A tryptophan on a β-strand was the landmark of this site on the MPN domain-containing protein from Ereboglobus luteus. Around it lay aliphatic side chains, an aspartate, a lysine and the loop at the target's N-terminus. The binder was a nanobody (VHH).

Target sequence: MRPFCAGAEVEKFWVLCLNRKNRLLKLVELSSGTATQALAGTREIFREALREGAVGIICAHNHPSGDPMPSAQDIQTTRRIREGAKVVGIDLIDHVIVGEAANDPAGAGWYSFKMAGLL

Starting nanobody: QVQLVESGGGLVQVGGSLRLSCVVSGSDFSSYNVGWYRQAPGKRREMVADILSYGLILYAGSVKGRFTISRDNAKKTSYLQMNNVKPEDTGVYYCRLIGRDDYWGQGTQVTVSS

Modelled complex:
């Protein structure tokens, strides 16, 4: 699996496309543009995942503020991805938000939707 | 009862290397995320590296490219390979198991000397 770390000046969103053994088939960096990303991003995620023959995906994005806590929009976007994954038969393994440990109230510097019970 | 035992700490010269080990007992290790955190005197405990149960690896920016985290689920062990160490890497290094519950080891001291 590829490591990610905080430090990007703008929000970026990645999708890790995985095979049945959780080996990386492709790392996809999505197009920018948060206002349209809920619909276009979901379509792009599944187009790329299906093209690669993925059976699982991990989503990741950063918060330039360093605070890894999800926004309401992050939660809504995660729900849309989960629903789409169920329809196309792809496992949404996790969505991870990367920040800085100093800016994380929980101390780790990252947030996992799987750990939080929001998948 | 879950126990985490760190080892491999000690004195290392600037630019040198050290490997830390964390052996876990009493849990289904493979279902947990595992990580390494450090605390220097007078500072908060900070994340160094986490490796999630499904293999995603996260590093603090200050150690990226110098440290490598790994895990061996068969041995219920996590490793932190520390290369090109710097004085600011000095501190107590704690293993952390993160999942349904949150467990910490006792820590192992790493001291970087010139």
């Amino acid at each position: 699996m590829r490591p990610f770390c905080a430090g990007a000046e703008v929000e970026k969103f990645w999708v890790l496309c995985l095979n049945r053994k959780n080996r990386l088939l492709k790392l996809v960096e999505l197009s920018s543009g948060t206002a349209t990303q809920a619909l276009a991003g979901t379509r792009e995620i599944f187009r790329e995942a299906l093209r690669e023959g993925a059976v699982g995906i991990i989503c990741a994005h950063n918060h330039p503020s360093g605070d890894p806590m999800p926004s309401a929009q992050d939660i809504q976007t995660t729900r849309r991805i989960r629903e789409g994954a169920k329809v196309v038969g792809i496992d949404l393994i996790d969505h991870v938000i990367v920040g800085e440990a100093a800016n994380d109230p929980a101390g780790a510097g990252w947030y996992s939707f799987k750990m939080a019970g929001l998948l | 009862q879950v126990q985490l035992v760190e080892s491999g700490g000690g004195l290392v010269q600037v630019g040198g290397s050290l490997r830390l080990s964390c052996v876990v007992s009493g849990s289904d290790f493979s279902s947990y995320n595992v990580g390494w955190y450090r605390q220097a005197p007078g500072k908060r405990r900070e994340m160094v590296a986490d490796i999630l149960s499904y293999g995603l690896i996260l590093y603090a920016g200050s150690v990226k490219g110098r440290f490598t985290i790994s895990r061996d689920n068969a041995k219920k062990t996590s490793y932190l390979q520390m290369n090109n160490v710097k004085p600011e890497d000095t501190g107590v290094y704690y293993c952390r198991l993160i999942g349904r519950d949150d467990y910490w080891g006792q820590g192992t001291q790493v001291t970087v000397s010139s």

Every verdict on binding below came from a prediction of the interface, so neither the structures nor the outcomes were measured. Residue numbers run sequentially along each chain and follow no antibody scheme.

In the starting model, CDR2 made most of the contacts. Its D50, L52 and L58 gathered around target W110, while its Y54 lay against target I58, I93 and D94. Binder residues 56 to 59 ran alongside target P3 and F4. Further out, framework Y37 and M47 met target A108, framework K64 met target C5, and I98 of CDR3 touched target M115. Each candidate was made from the best design so far, the incumbent, and judged against it.

The first candidate carried I57->L in CDR2 and was predicted to be harmless, with no real gain either. Isoleucine had formed a main-chain hydrogen bond with target F4, and leucine kept it while adding a contact with target P3. A bond between backbones does not require a particular side chain, which probably explained why the two isomers fared alike. The starting design remained the incumbent.

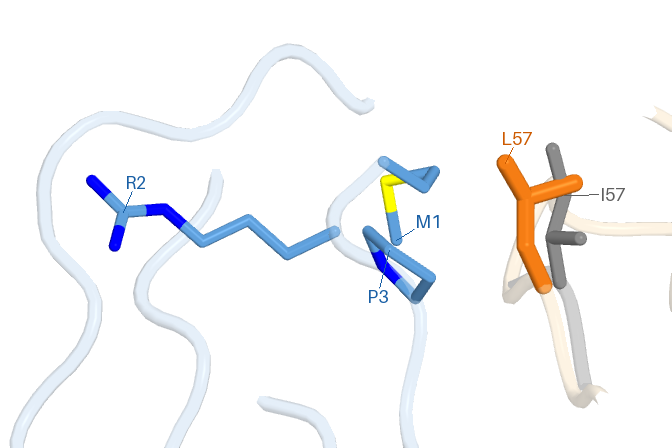
The I57->L edit beside target M1, R2 and P3, with the old side chain in gray, the new one in orange and target residues in blue. In every panel, a dashed line is a polar contact in that particular model; only those that persist from model to model count as bonds in the text.

Two CDR2 edits together, S53->D and Y59->V, were predicted to strengthen binding. Serine had only grazed target K114, whereas aspartate formed a salt bridge with it. Valine kept the tyrosine's contact with target P3 and gained a main-chain hydrogen bond to target F4, perhaps because a β-branched residue favors an extended backbone. Either change could have supplied the gain, and they were not tested apart. Both were carried forward in the new incumbent.

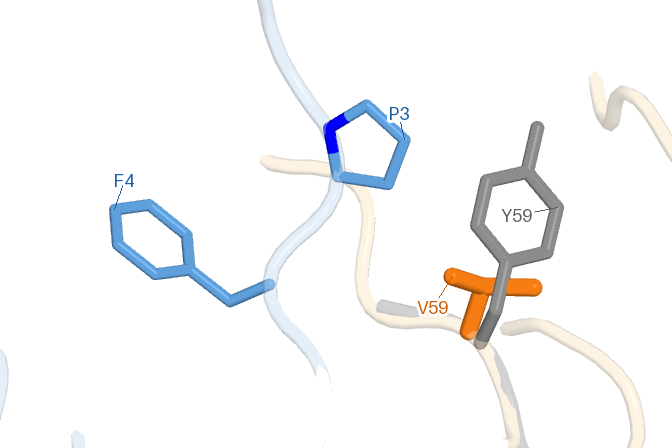
The Y59->V edit with target P3 and F4.

L58->F, also in CDR2, was predicted to be helpful. Leucine had rested against target F4 and W110. Phenylalanine kept W110 and traded F4 for the target's strand residues V96 and V98, a nonpolar patch that plausibly suited the larger ring. Some contacts disappeared elsewhere: binder Y37 left target A108, binder K64 left target C5, and binder V59 lost its backbone bond to target F4. Even so, this candidate became the incumbent, carrying D53, F58 and V59.

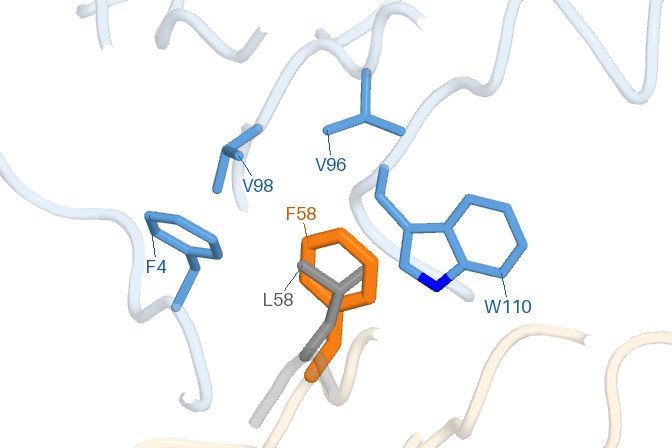
The L58->F edit among target F4, V96, V98 and W110.

Pairing N33->Y in CDR1 with L56->N in CDR2 was predicted to weaken binding greatly. In the incumbent, N33 touched target W110, and L56 lay against target M1, F4 and V96. The candidate could not be placed reliably on the target, so its new contacts were unknown. Tyrosine may have crowded the tryptophan, or asparagine may have been too polar for the leucine's greasy surroundings. Neither edit was kept.

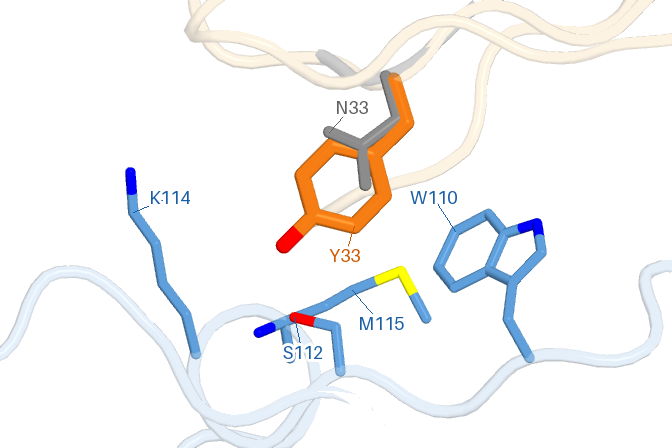
The N33->Y edit laid onto the earlier design's pose, with target W110, S112, K114 and M115.

The single CDR2 edit L52->K was predicted to be very harmful. Leucine had made a nonpolar contact with target W110, and with lysine no dependable binding arrangement emerged. Lysine can lie across an aromatic ring, but here its charged tip probably had too little access to water. The incumbent kept L52.

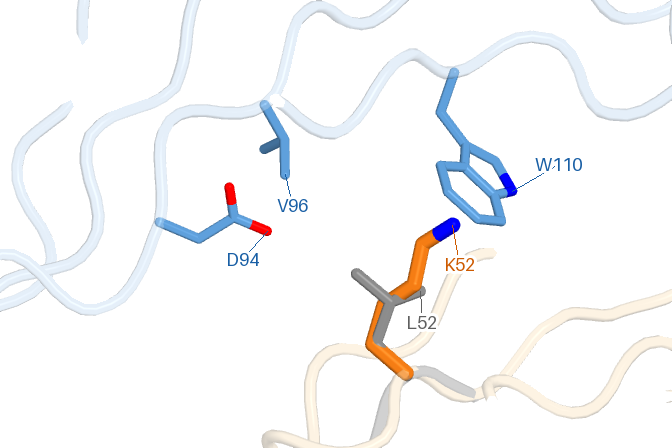
The L52->K edit superimposed on the earlier design's pose, near target D94, V96 and W110.

For N33->L in CDR1 combined with Y54->G in CDR2, the prediction was much weaker binding. N33 had sat against target W110. Y54 had contacted target I58, I93, D94 and K114, and had hydrogen-bonded to D94. The candidate's model was too uncertain to interpret, but glycine has no side chain to cover that surface and also makes a loop more flexible. That made it a likely cause, although the leucine could have contributed. Both edits were dropped.

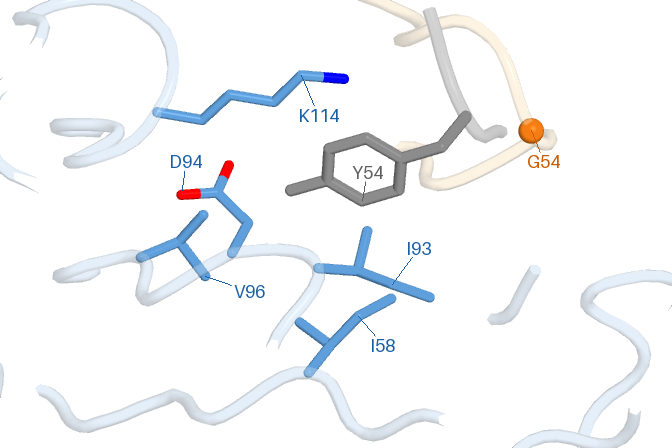
The Y54->G edit placed on the earlier design's pose, with target I58, I93, D94, V96 and K114.

A candidate with Y54->S and F58->Y, both in CDR2, was predicted to weaken binding sharply. It yielded no trustworthy complex. Serine retained a hydroxyl but probably lacked the reach and bulk that Y54 had brought to target I58, I93 and D94. Tyrosine at binder position 58 added a hydroxyl where phenylalanine had met target V96, V98 and W110, possibly leaving a polar group without a partner. The two effects could not be separated, and the incumbent stood.

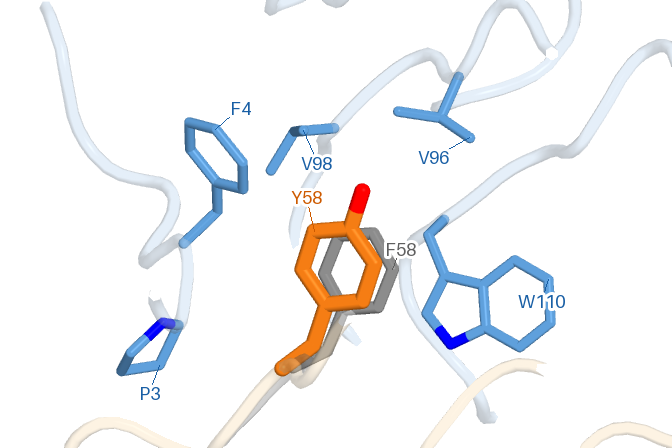
The F58->Y edit laid onto the earlier design's pose, with target P3, F4, V96, V98 and W110.

D50->S, at the start of CDR2, was predicted to be harmful. Aspartate had both touched target W110 and hydrogen-bonded to it, and serine did the same, so the contacts did not explain the decline. The incumbent was unchanged.

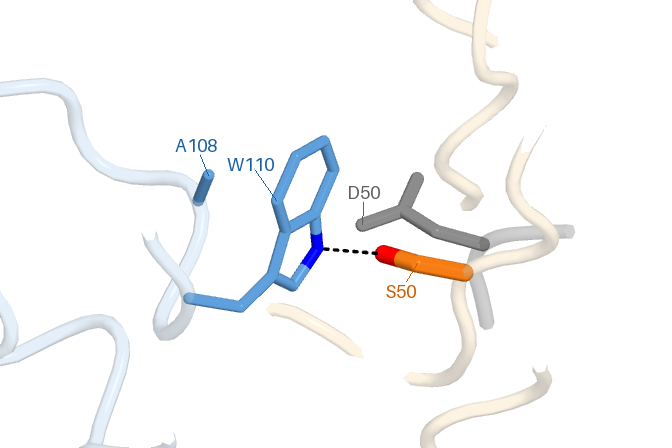
The D50->S edit next to target A108 and W110.

Making Y54->F and F58->I together was predicted to be strongly harmful. The nanobody's position on the target became uncertain. Phenylalanine at 54 preserved the ring but removed the hydroxyl, the likely source of the hydrogen bond to target D94. Isoleucine at 58 was still hydrophobic, but its shorter, β-branched shape may have fitted target V96, V98 and W110 poorly. Both edits looked conservative, and neither could be blamed alone. The pair was discarded.

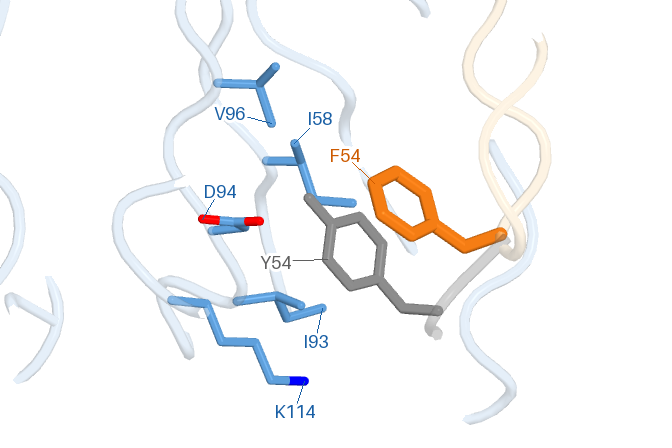
The Y54->F edit with target I58, I93, D94, V96 and K114.

Binding was predicted to weaken severely with the CDR2 edits L52->Y and G55->D. In the incumbent, L52 leaned on target W110, while G55 only brushed target M1. No credible placement was found for the candidate. Tyrosine may have been too large for the space beside the tryptophan, and the loop may have needed a backbone conformation that glycine adopts more easily than aspartate. Neither edit went forward.

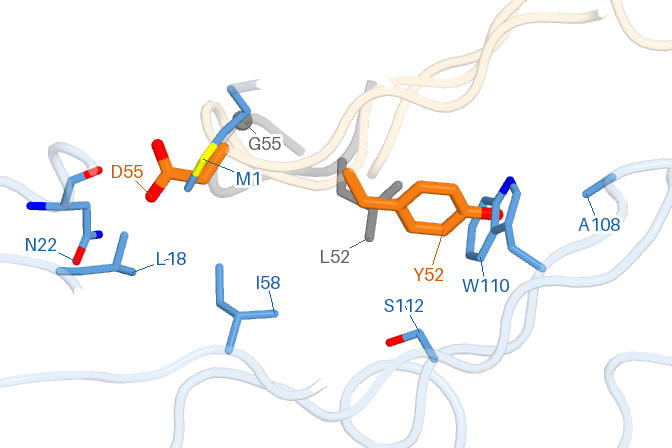
The L52->Y and G55->D edits overlaid on the earlier design's pose, with target residues including M1, I58, A108 and W110.

On its own, F58->D was predicted to be highly harmful. The phenyl ring had lain against target V96, V98 and W110, and the aspartate version had no well-defined interface. A carboxylate is costly to strip of water, and this nonpolar patch presumably offered little in return. F58 stayed in the incumbent.

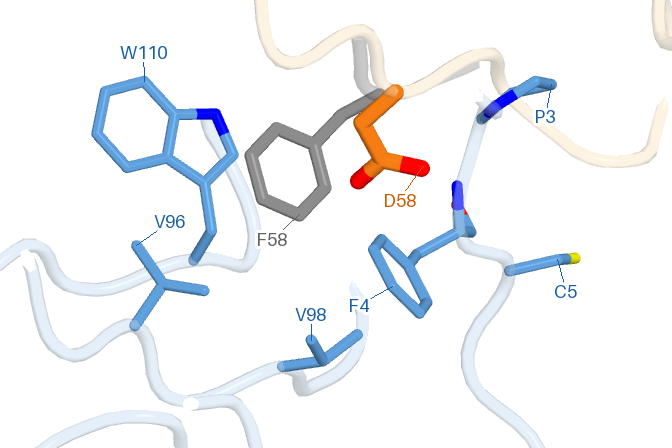
The F58->D edit set onto the earlier design's pose, with target P3, F4, C5, V96, V98 and W110.

At the same position, F58->T was predicted to weaken binding by a wide margin. Again the model gave no reliable contacts to compare with the ring's. Threonine is uncharged, so charge alone could not account for both results. The simpler inference was that a small, polar side chain covered the patch beside target W110 inadequately. The edit was not retained.

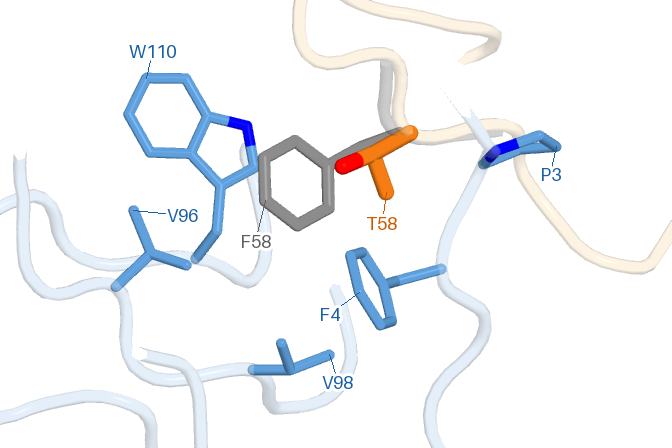
The F58->T edit laid onto the earlier design's pose, beside target P3, F4, V96, V98 and W110.

The combination of G55->L in CDR2 and G99->R in CDR3 was predicted to do considerable harm. Like the glycines before them, leucine only skimmed target M1 and arginine only skimmed target M115. The losses appeared elsewhere in CDR3, where binder R96 gave up its hydrogen bond to the backbone of target A106 and binder I98 came away from target W110. This suggested that replacing one or both glycines had altered a loop's shape or seating. The incumbent kept both glycines.

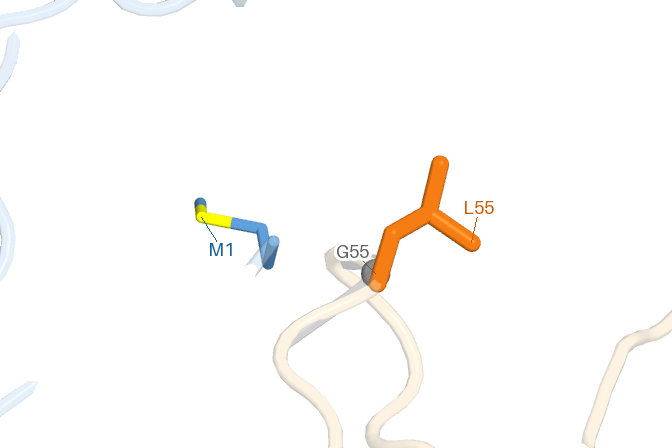
The G55->L edit with target M1.

Y54->M, tested alone, was predicted to weaken binding drastically. The tyrosine had spanned target I58, I93, D94 and K114, but the methionine candidate could not be positioned with any certainty. Methionine offers nonpolar bulk without a flat ring or a hydroxyl, so hydrophobicity by itself appeared insufficient here. Y54 was retained.

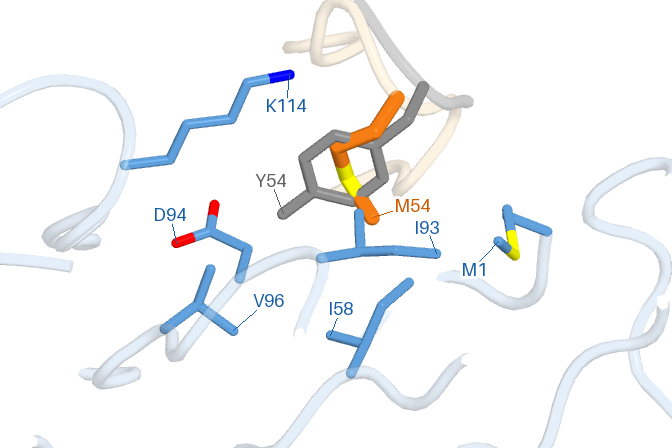
The Y54->M edit superimposed on the earlier design's pose, with target M1, I58, I93, D94, V96 and K114.

Another single edit there, Y54->R, was predicted to be very harmful. In principle arginine could have paired with target D94, the tyrosine's hydrogen-bond partner, but no convincing complex formed in the model. Its charge would probably have sat close to target K114 and the nonpolar I58 and I93. Every replacement of Y54 was consistent with a need for both ring and hydroxyl, and the incumbent held.

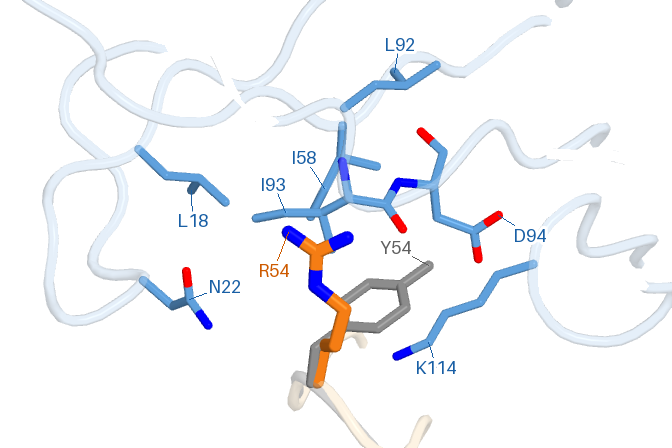
The Y54->R edit placed on the earlier design's pose, with target residues including I58, I93, D94 and K114.

A candidate combining D50->S with the reversion F58->L was predicted to strengthen binding. Serine preserved the aspartate's contact and hydrogen bond with target W110. Leucine gave up target V96 and V98, returned to target F4 and stayed against W110. Meanwhile, framework Y37 regained target A108, hydrogen-bonded to its backbone and also reached target A101. This candidate became the incumbent.

It differed from the second candidate only by D50->S, so the serine that was predicted to be harmful beside F58 appeared helpful beside L58. Likewise, phenylalanine had been preferred with D50, and leucine was preferred with S50. One possible reading was that the two smaller side chains together let the framework settle closer to the target.

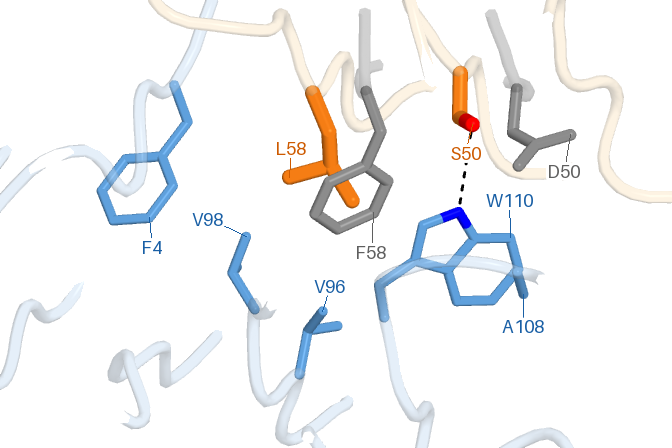
The F58->L and D50->S edits with target F4, V96, V98, A108 and W110.

That incumbent was the best design overall, and it was predicted to bind far better than the starting nanobody. Its net edits were D50->S, S53->D and Y59->V, all in CDR2, and its interface was modelled with confidence.

Final nanobody: QVQLVESGGGLVQVGGSLRLSCVVSGSDFSSYNVGWYRQAPGKRREMVASILDYGLILVAGSVKGRFTISRDNAKKTSYLQMNNVKPEDTGVYYCRLIGRDDYWGQGTQVTVSS

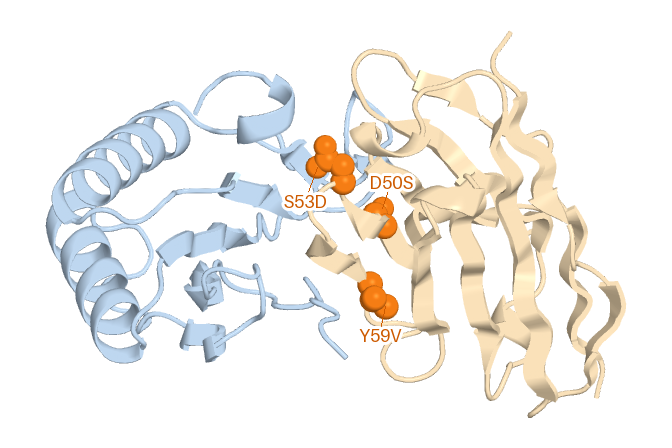
The whole final complex, with the target in pale blue, the binder in pale orange and the side chains that differ from the start as orange spheres.

Taken together, the predictions favored a binder that surrounded target W110, here with N33, S50, L52, L58 and I98. Binder position 58 called for a sizeable hydrophobic side chain chosen together with the hydrogen-bonding residue at 50, and L58 with S50 was the best pairing tried. At binder position 54 they favored tyrosine, which could cover target I58 and I93 while bonding to target D94. D53 and V59 were favored as a pair, with the acid facing target K114 and the valine joining binder I57 in backbone bonding to target F4. Position 57 also accepted leucine. Around this core, binder L56 covered target V96, while binder Y37 and R96 bonded to the backbone of the target loop from A106 to A108.

The predictions argued against lysine at binder position 52, small polar or charged residues at 58, and replacing Y54. They also suggested caution with binder N33, G55, L56 and G99, although those were only changed in paired edits and their individual roles remained uncertain.